# Mutating a nanobody against a GFA family protein

The target is a GFA family protein from Hyphomicrobiales.

Target sequence: MGERLNGRCLCGESRFQARVLKNEADACHCGMCRRWAGGAYVGVEVEDLDFAPGAPLIAYRSSEWAERISCARCGGGLAWRMVDGSMANVPLAVFDPPLDLPLAVEIFIDEKPSGYAFAGSTHKMTGAEVAAAFAGREG

Starting nanobody binder, numbered sequentially along the chain: QVQLVESGGGLVQAGGSLRLSCAASGFTTEPYLMAWYRQAPGKEREWVAAIYLRSGRTKYADSVKGRFTISRDNAKNTVYLQMNSLKPEDTAVYYCYVRSRGFYWGQGTQVTVSA

Every structure and outcome here is predicted, and none rests on measurement.

## Glycine 102 to tyrosine

The binder's Gly102, in CDR3, only grazes the target's His123. With tyrosine here, does the binder become less sticky toward the target?

Prediction: Yes, less sticky. The variant has no reliable docked position, so no contacts explain the loss. A large ring may fit this loop poorly. The starting design remains the running best.

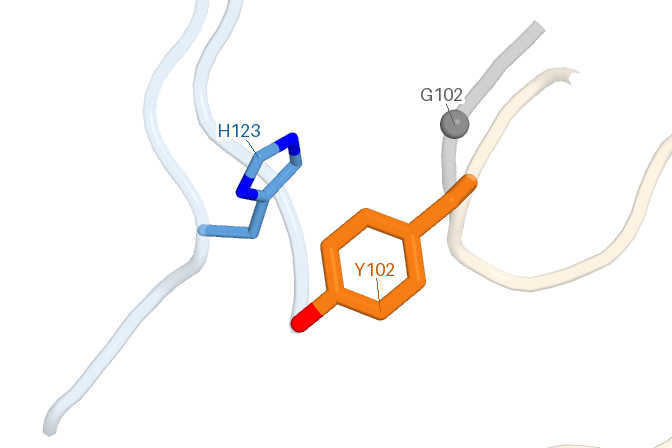
Glycine 102 to tyrosine near the target's His123, with the old residue gray, the new one orange and the target blue. In every panel, a dashed line is a polar contact in that particular model; the description keeps to bonds found in a majority of the models.

## Arginine 54 to tyrosine, arginine 57 to isoleucine

In the binder's CDR2, Arg54 brushes the target's Leu21, Lys22 and Asn23. Arg57 forms salt bridges with the target's Glu47 and Asp48, close to the like-charged Arg19. Do these mutations impair binding?

Prediction: Yes, binding is impaired, and the variant is dropped. Its placement is uncertain. Isoleucine offers the acidic pair no polar partner, though either mutation could be responsible.

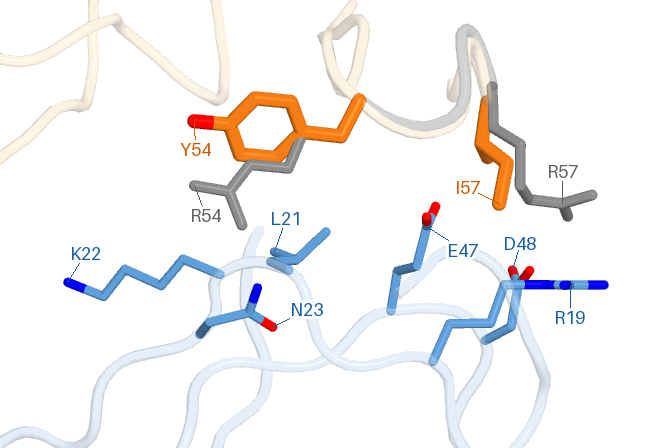
Arginine 54 to tyrosine and arginine 57 to isoleucine, overlaid on the earlier pose near the target's Asn23, Glu47 and Asp48.

## Tyrosine 52 to tryptophan, serine 55 to asparagine, phenylalanine 103 to methionine

The binder's Tyr52 rests against the target's Leu21 and Glu47, Ser55 skims Glu47, and Phe103 leans on Ala133. Does this combination raise, lower or preserve binding?

Prediction: It lowers binding and is set aside. No dependable complex emerges. Tryptophan may be too bulky at 52, but the effects cannot be separated.

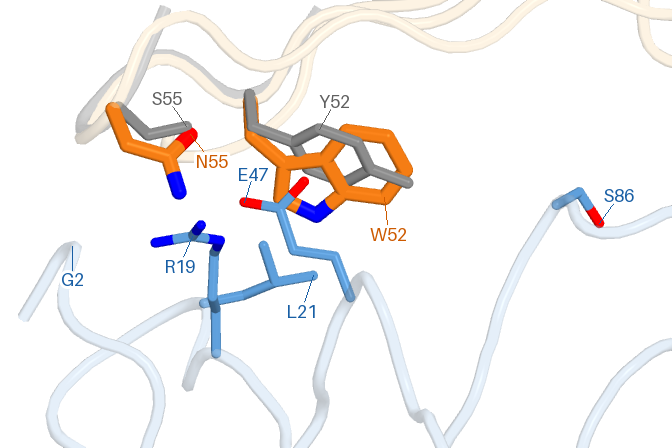
Tyrosine 52 to tryptophan and serine 55 to asparagine, overlaid on the earlier pose near the target's Leu21 and Glu47.

## Arginine 57 to serine, glycine 102 to leucine

The binder's Arg57 pairs with the target's Glu47 and Asp48, while Gly102 just reaches His123. Is this variant less sticky?

Prediction: Yes, less sticky, so the running best stands. The docking is unresolved. Serine might be too short to engage the acidic pair, although leucine's part is unknown.

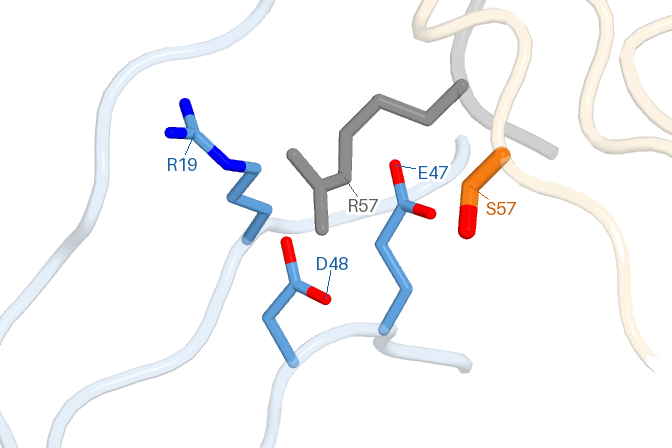
Arginine 57 to serine beside the target's Arg19, Glu47 and Asp48.

## Tyrosine 52 to asparagine

The binder's Tyr52 lies across the target's Leu21 and Glu47. Does asparagine in its place impair binding?

Prediction: Yes, binding is impaired, and tyrosine stays. The variant cannot be placed with confidence. A small polar amide probably cannot cover the hydrophobic leucine as the ring does.

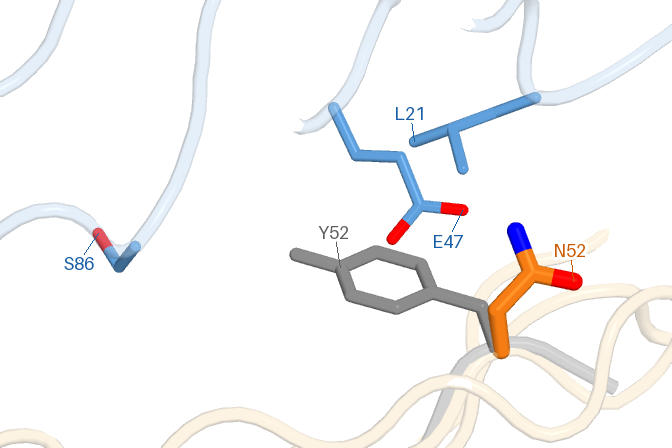
Tyrosine 52 to asparagine, overlaid on the earlier pose near the target's Leu21 and Glu47.

## Tyrosine 32 to lysine, serine 55 to aspartate, arginine 101 to serine

The binder's Tyr32, in CDR1, nestles against the target's Leu21, Lys22 and Glu45, hydrogen-bonding to the glutamate. Ser55 skims Glu47. Arg101 forms a salt bridge with the target's Glu24 and contacts Ala104, Val105 and His123. Is binding raised, lowered or preserved?

Prediction: Lowered, and the mutations are discarded. No clear binding mode appears. Losing the ring, losing the salt bridge or putting an acid near the target's Glu47 could each hurt.

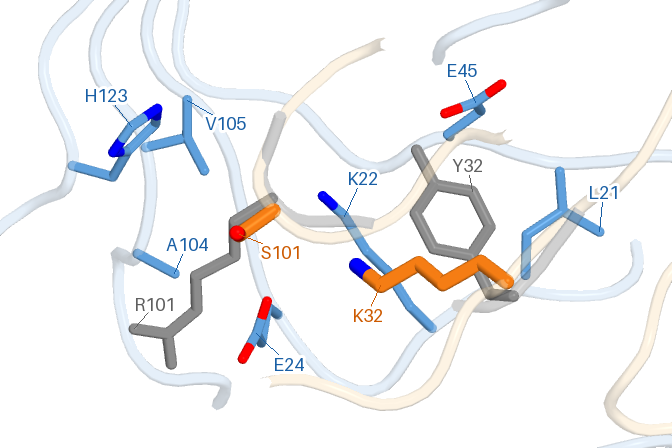
Tyrosine 32 to lysine and arginine 101 to serine, overlaid on the earlier pose near the target's Glu24 and Glu45.

## Tyrosine 97 to histidine, glycine 102 to leucine, phenylalanine 103 to methionine

In the binder's CDR3, Tyr97 brushes the target's Ala133 and Phe134, Gly102 grazes His123, and Phe103 leans on Ala133. Does the binder become less sticky?

Prediction: No, it becomes stickier, and this variant is the new running best. His97 makes no lasting contact, but Leu102 settles against the target's His123 and Met103 against Phe134. The binder's Arg99 gains a hydrogen bond to the target's Ser86 backbone.

Flexible nonpolar side chains may fit this surface better. Yet Leu102 and Met103 each appeared in a losing variant, so their companions matter and no single mutation earns the credit.

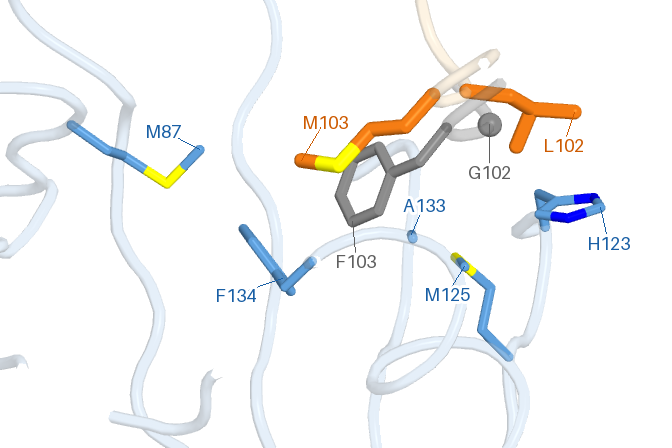
Phenylalanine 103 to methionine and glycine 102 to leucine near the target's His123, Ala133 and Phe134.

## Lysine 59 to tyrosine, arginine 101 to leucine, methionine 103 to valine

The binder's Lys59 touches the target's Gly85 and hydrogen-bonds to its backbone. Arg101 pairs with the target's Glu24 and contacts Ala104 and Val105, while Met103 meets Phe134. Do these mutations impair binding?

Prediction: Yes, severely, and none is kept. The variant finds no trustworthy placement. Leucine cannot form the salt bridge and valine has less reach than methionine, so several losses may add up.

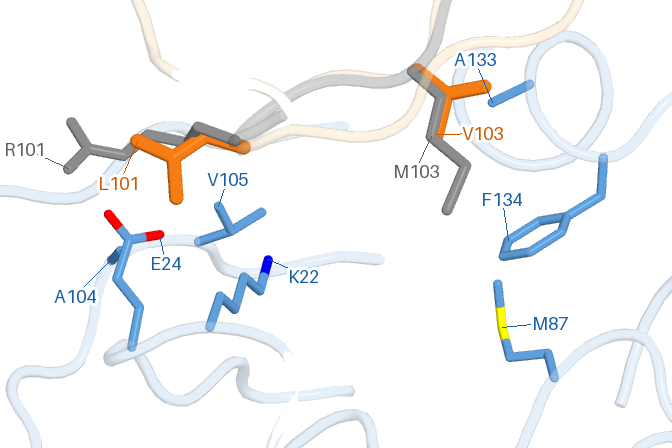
Arginine 101 to leucine and methionine 103 to valine, overlaid on the earlier pose near the target's Glu24 and Phe134.

## Tyrosine 32 to phenylalanine, tyrosine 52 to glutamine

Both binder tyrosines touch the target's Leu21. Tyr32 also meets Lys22 and hydrogen-bonds to Glu45, while Tyr52 meets Glu47. Does this pair raise, lower or preserve binding?

Prediction: It lowers binding greatly, so both tyrosines remain. The docking is too uncertain to read. The missing hydroxyl at 32 and the missing ring at 52 are both plausible causes.

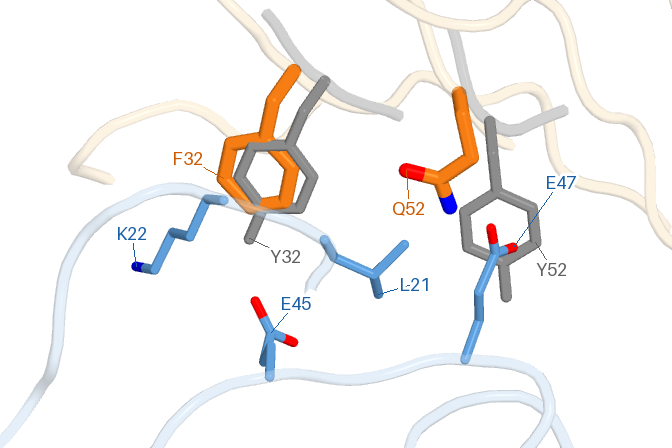
Tyrosine 32 to phenylalanine and tyrosine 52 to glutamine near the target's Leu21, Glu45 and Glu47.

## Leucine 33 to valine

The binder's Leu33, in CDR1, has no consistent contact with the target. With valine here, is the binder less sticky?

Prediction: No, it is far stickier, and this variant becomes the running best. Val33 only brushes the target's Leu21. Elsewhere, the binder's Arg54 gains a hydrogen bond to the target's Asn23, and Arg57 presses against Arg19 and Glu47. The binder's Arg99 loses its bond to the target's Ser86.

Valine's own contact hardly explains so large a gain. The smaller side chain may let neighboring CDR2 seat more snugly.

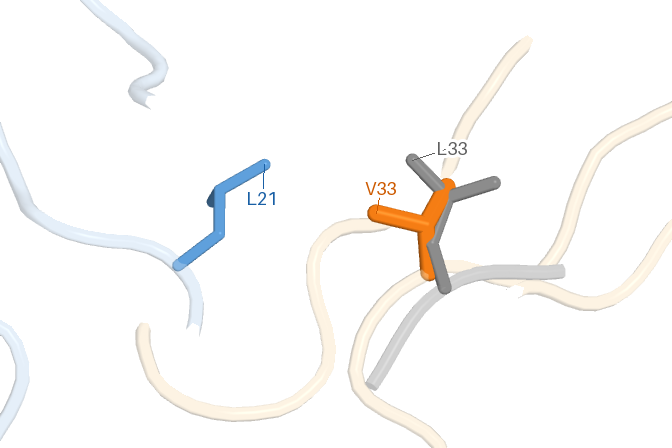
Leucine 33 to valine beside the target's Leu21.

## Tyrosine 52 to phenylalanine, arginine 54 to lysine, arginine 99 to lysine

The binder's Tyr52 covers the target's Leu21 and Glu47, and Arg54 now hydrogen-bonds to Asn23 and the Val20 backbone. Arg99 forms a salt bridge with the target's Glu45 and touches Met87. Do these conservative mutations impair binding?

Prediction: Yes, badly, and the running best is unchanged. Phe52 keeps the ring's contacts. Lys99 keeps the salt bridge but leaves the target's Met87, and Lys54 merely grazes Met1. The binder's Arg57 also stops pressing against the target's Glu47. Arginine's reach and broad hydrogen-bonding group may matter beyond its charge.

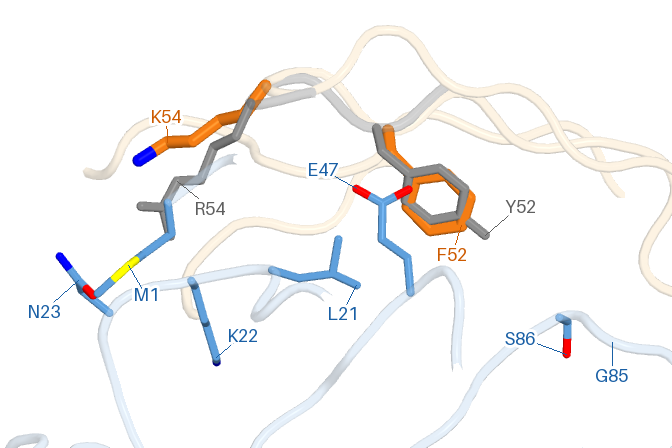
Arginine 54 to lysine and tyrosine 52 to phenylalanine near the target's Met1, Leu21, Asn23 and Glu47.

## Tyrosine 52 to valine, arginine 54 to glutamate

The binder's Tyr52 spans the target's Leu21 and Glu47, while Arg54 bonds to Val20 and Asn23. Is binding raised, lowered or preserved?

Prediction: Sharply lowered, so neither mutation is kept. Val52 retains only the target's Leu21, and Glu54 holds no stable contact. The binder shifts, and its Ser55 loses a hydrogen bond to the target's Glu47. Valine is probably too short, and glutamate cannot donate arginine's hydrogen bonds.

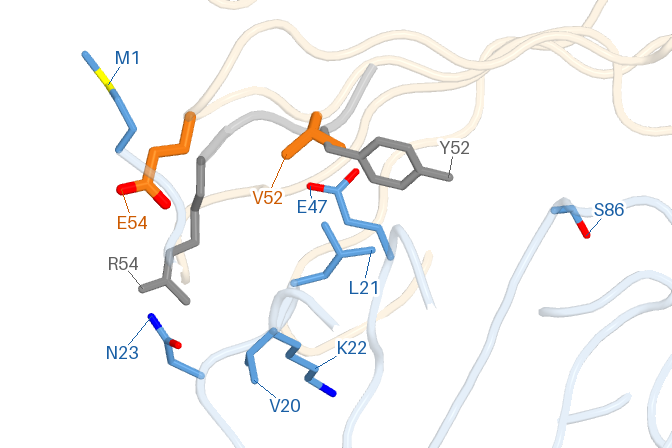
Tyrosine 52 to valine and arginine 54 to glutamate near the target's Val20, Leu21, Asn23 and Glu47.

## Serine 100 to tyrosine

The binder's Ser100, in CDR3, lightly touches the target's Lys22. Does tyrosine make the binder less sticky?

Prediction: Yes, much less sticky, and serine stays. Tyr100's backbone hydrogen-bonds to the target's Lys22, the binder's Val33 closes on Leu21, and Arg99 regains its bond to Ser86. However, the binder's Tyr32 loses both its contact and its hydrogen bond with the target's Glu45, and Arg54 lets go of Asn23. The bulky ring seems to disturb interactions worth more than those gained.

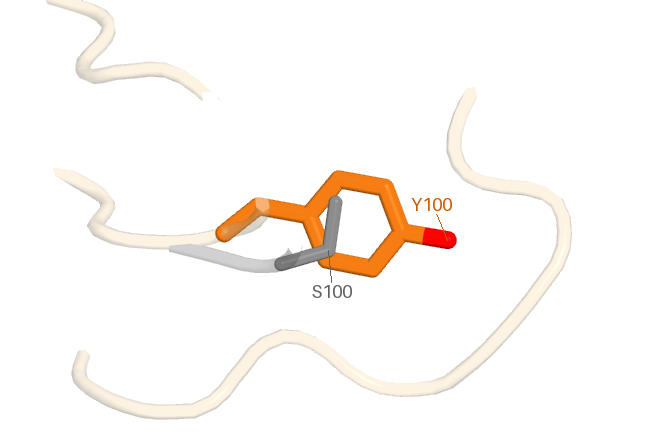
Serine 100 to tyrosine, with no target residue close enough to be drawn.

## Arginine 57 to asparagine, leucine 102 to threonine

The binder's Arg57 forms salt bridges with the target's Glu47 and Asp48 while pressing against the like-charged Arg19. Leu102 rests on the target's His123. Do these mutations impair binding?

Prediction: No, they improve it, giving a new running best. Asn57 hydrogen-bonds to the target's Glu47, and Thr102 lies against Met125. The binder's Met103 adds contact with the target's Met87, while Arg101 leaves Ala104.

The salt bridges at 57 thus appear dispensable. Asparagine may keep a useful polar link without repelling the target's Arg19, though the gain could also come from threonine.

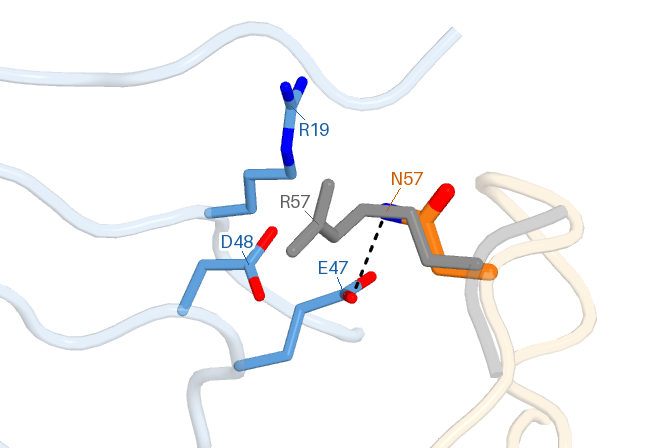
Arginine 57 to asparagine beside the target's Arg19, Glu47 and Asp48.

## Tyrosine 32 to arginine, asparagine 57 to lysine, methionine 103 to tryptophan

The binder's Tyr32 contacts the target's Leu21, Lys22 and Glu45, and Asn57 bonds to Glu47. Met103 now sits among the target's Met87, Ala133 and Phe134. Does this combination raise, lower or preserve binding?

Prediction: It lowers binding steeply and is dropped. No convincing complex forms. The new positive charges could clash with the target's Lys22 and Arg19, or tryptophan could crowd methionine's site.

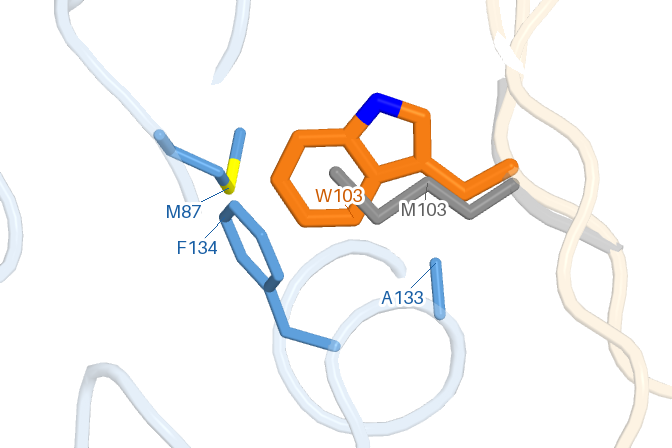
Methionine 103 to tryptophan, overlaid on the earlier pose near the target's Met87, Ala133 and Phe134.

## Lysine 59 to arginine, methionine 103 to glutamate

The binder's Lys59 hydrogen-bonds to the target's Gly85 backbone, and Met103 lies against Met87, Ala133 and Phe134. Is this variant less sticky?

Prediction: Yes, far less sticky, so the running best holds. Its position on the target is uncertain. A charge in that nonpolar patch is a likely cost, although arginine is not tested alone.

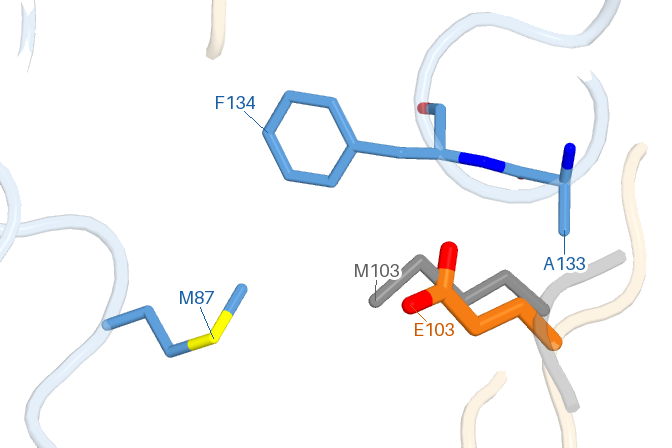
Methionine 103 to glutamate near the target's Met87, Ala133 and Phe134.

## Tyrosine 32 to phenylalanine, asparagine 57 to threonine

The binder's Tyr32 hydrogen-bonds to the target's Glu45, and Asn57 to Glu47. Do these mutations impair binding?

Prediction: Yes, heavily, and both are rejected. Phe32 still contacts the target's Leu21, Lys22 and Glu45, but has no hydroxyl to donate a bond. Thr57 only skims the target's Glu47, and the binder's Lys59 fits less closely against Gly85. Shape alone seems insufficient without the hydrogen bonds to the glutamates.

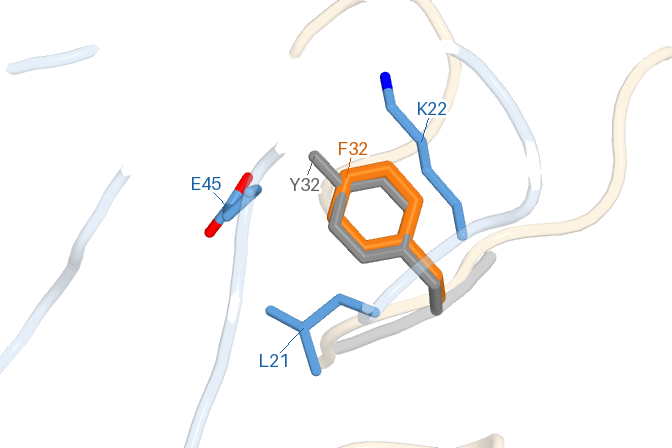
Tyrosine 32 to phenylalanine near the target's Leu21, Lys22 and Glu45.

## Tyrosine 32 to leucine, methionine 103 to isoleucine

The binder's Tyr32 spans the target's Leu21, Lys22 and Glu45, while Met103 spans Met87, Ala133 and Phe134. Is binding raised, lowered or preserved?

Prediction: Greatly lowered, and the variant is discarded. Leu32 loses the target's Glu45, and Ile103 loses Met87. The binder's Val33 closes on the target's Leu21, but Arg54 loses its bond to Asn23 and Lys59 loosens against Gly85. Both replacements probably fall short of the originals' reach.

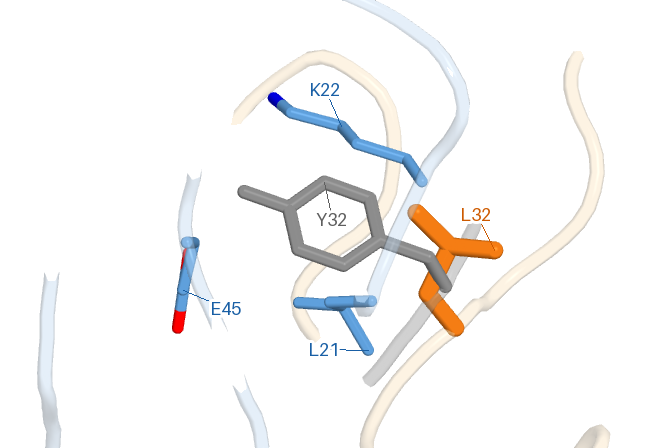
Tyrosine 32 to leucine near the target's Leu21, Lys22 and Glu45.

## What this target wants from a binder

The overall best design carries Val33, Asn57, His97, Thr102 and Met103. It has a confidently modelled interface and is predicted to bind far better than the start.

Final sequence: QVQLVESGGGLVQAGGSLRLSCAASGFTTEPYVMAWYRQAPGKEREWVAAIYLRSGNTKYADSVKGRFTISRDNAKNTVYLQMNSLKPEDTAVYYCHVRSRTMYWGQGTQVTVSA

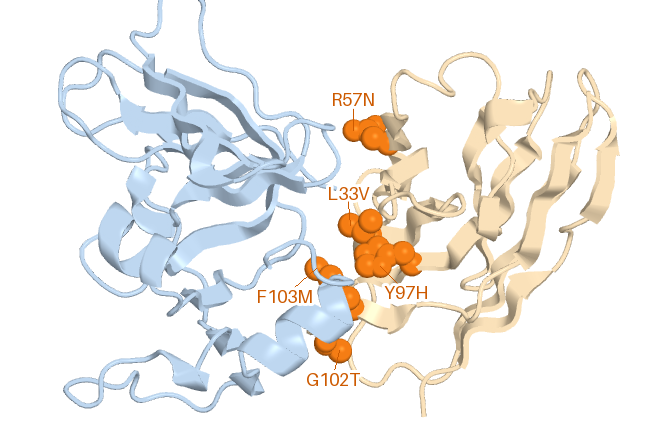
The final complex, with the target pale blue, the binder pale orange and side chains that differ from the start as orange spheres.

The predictions favor tyrosines at binder positions 32 and 52, both against the target's Leu21, with Tyr32 hydrogen-bonding to Glu45. They favor arginines at 99 and 101 for salt bridges to the target's Glu45 and Glu24. In CDR2, the binder's Arg54 bonds to the target's Asn23, Lys59 to the Gly85 backbone, and the neutral Ser55 and Asn57 to Glu47.

Flexible, nonpolar Met103 suits the target's Met87, Ala133 and Phe134, with compact Thr102 beside Met125. The binder's framework residues Trp47 and Trp105, never varied, meet the target's Asp84 to Ser86 loop and Ala133 backbone, respectively.

The clearest single gain is valine at binder position 33, which hardly touches the target. The predictions argue against tyrosine at 100 or 102 and asparagine at 52. Less directly, since these mutations come in combinations, they disfavor losing the hydroxyl at 32, replacing the arginines at 54, 99 and 101, or putting charge or extra bulk at 103.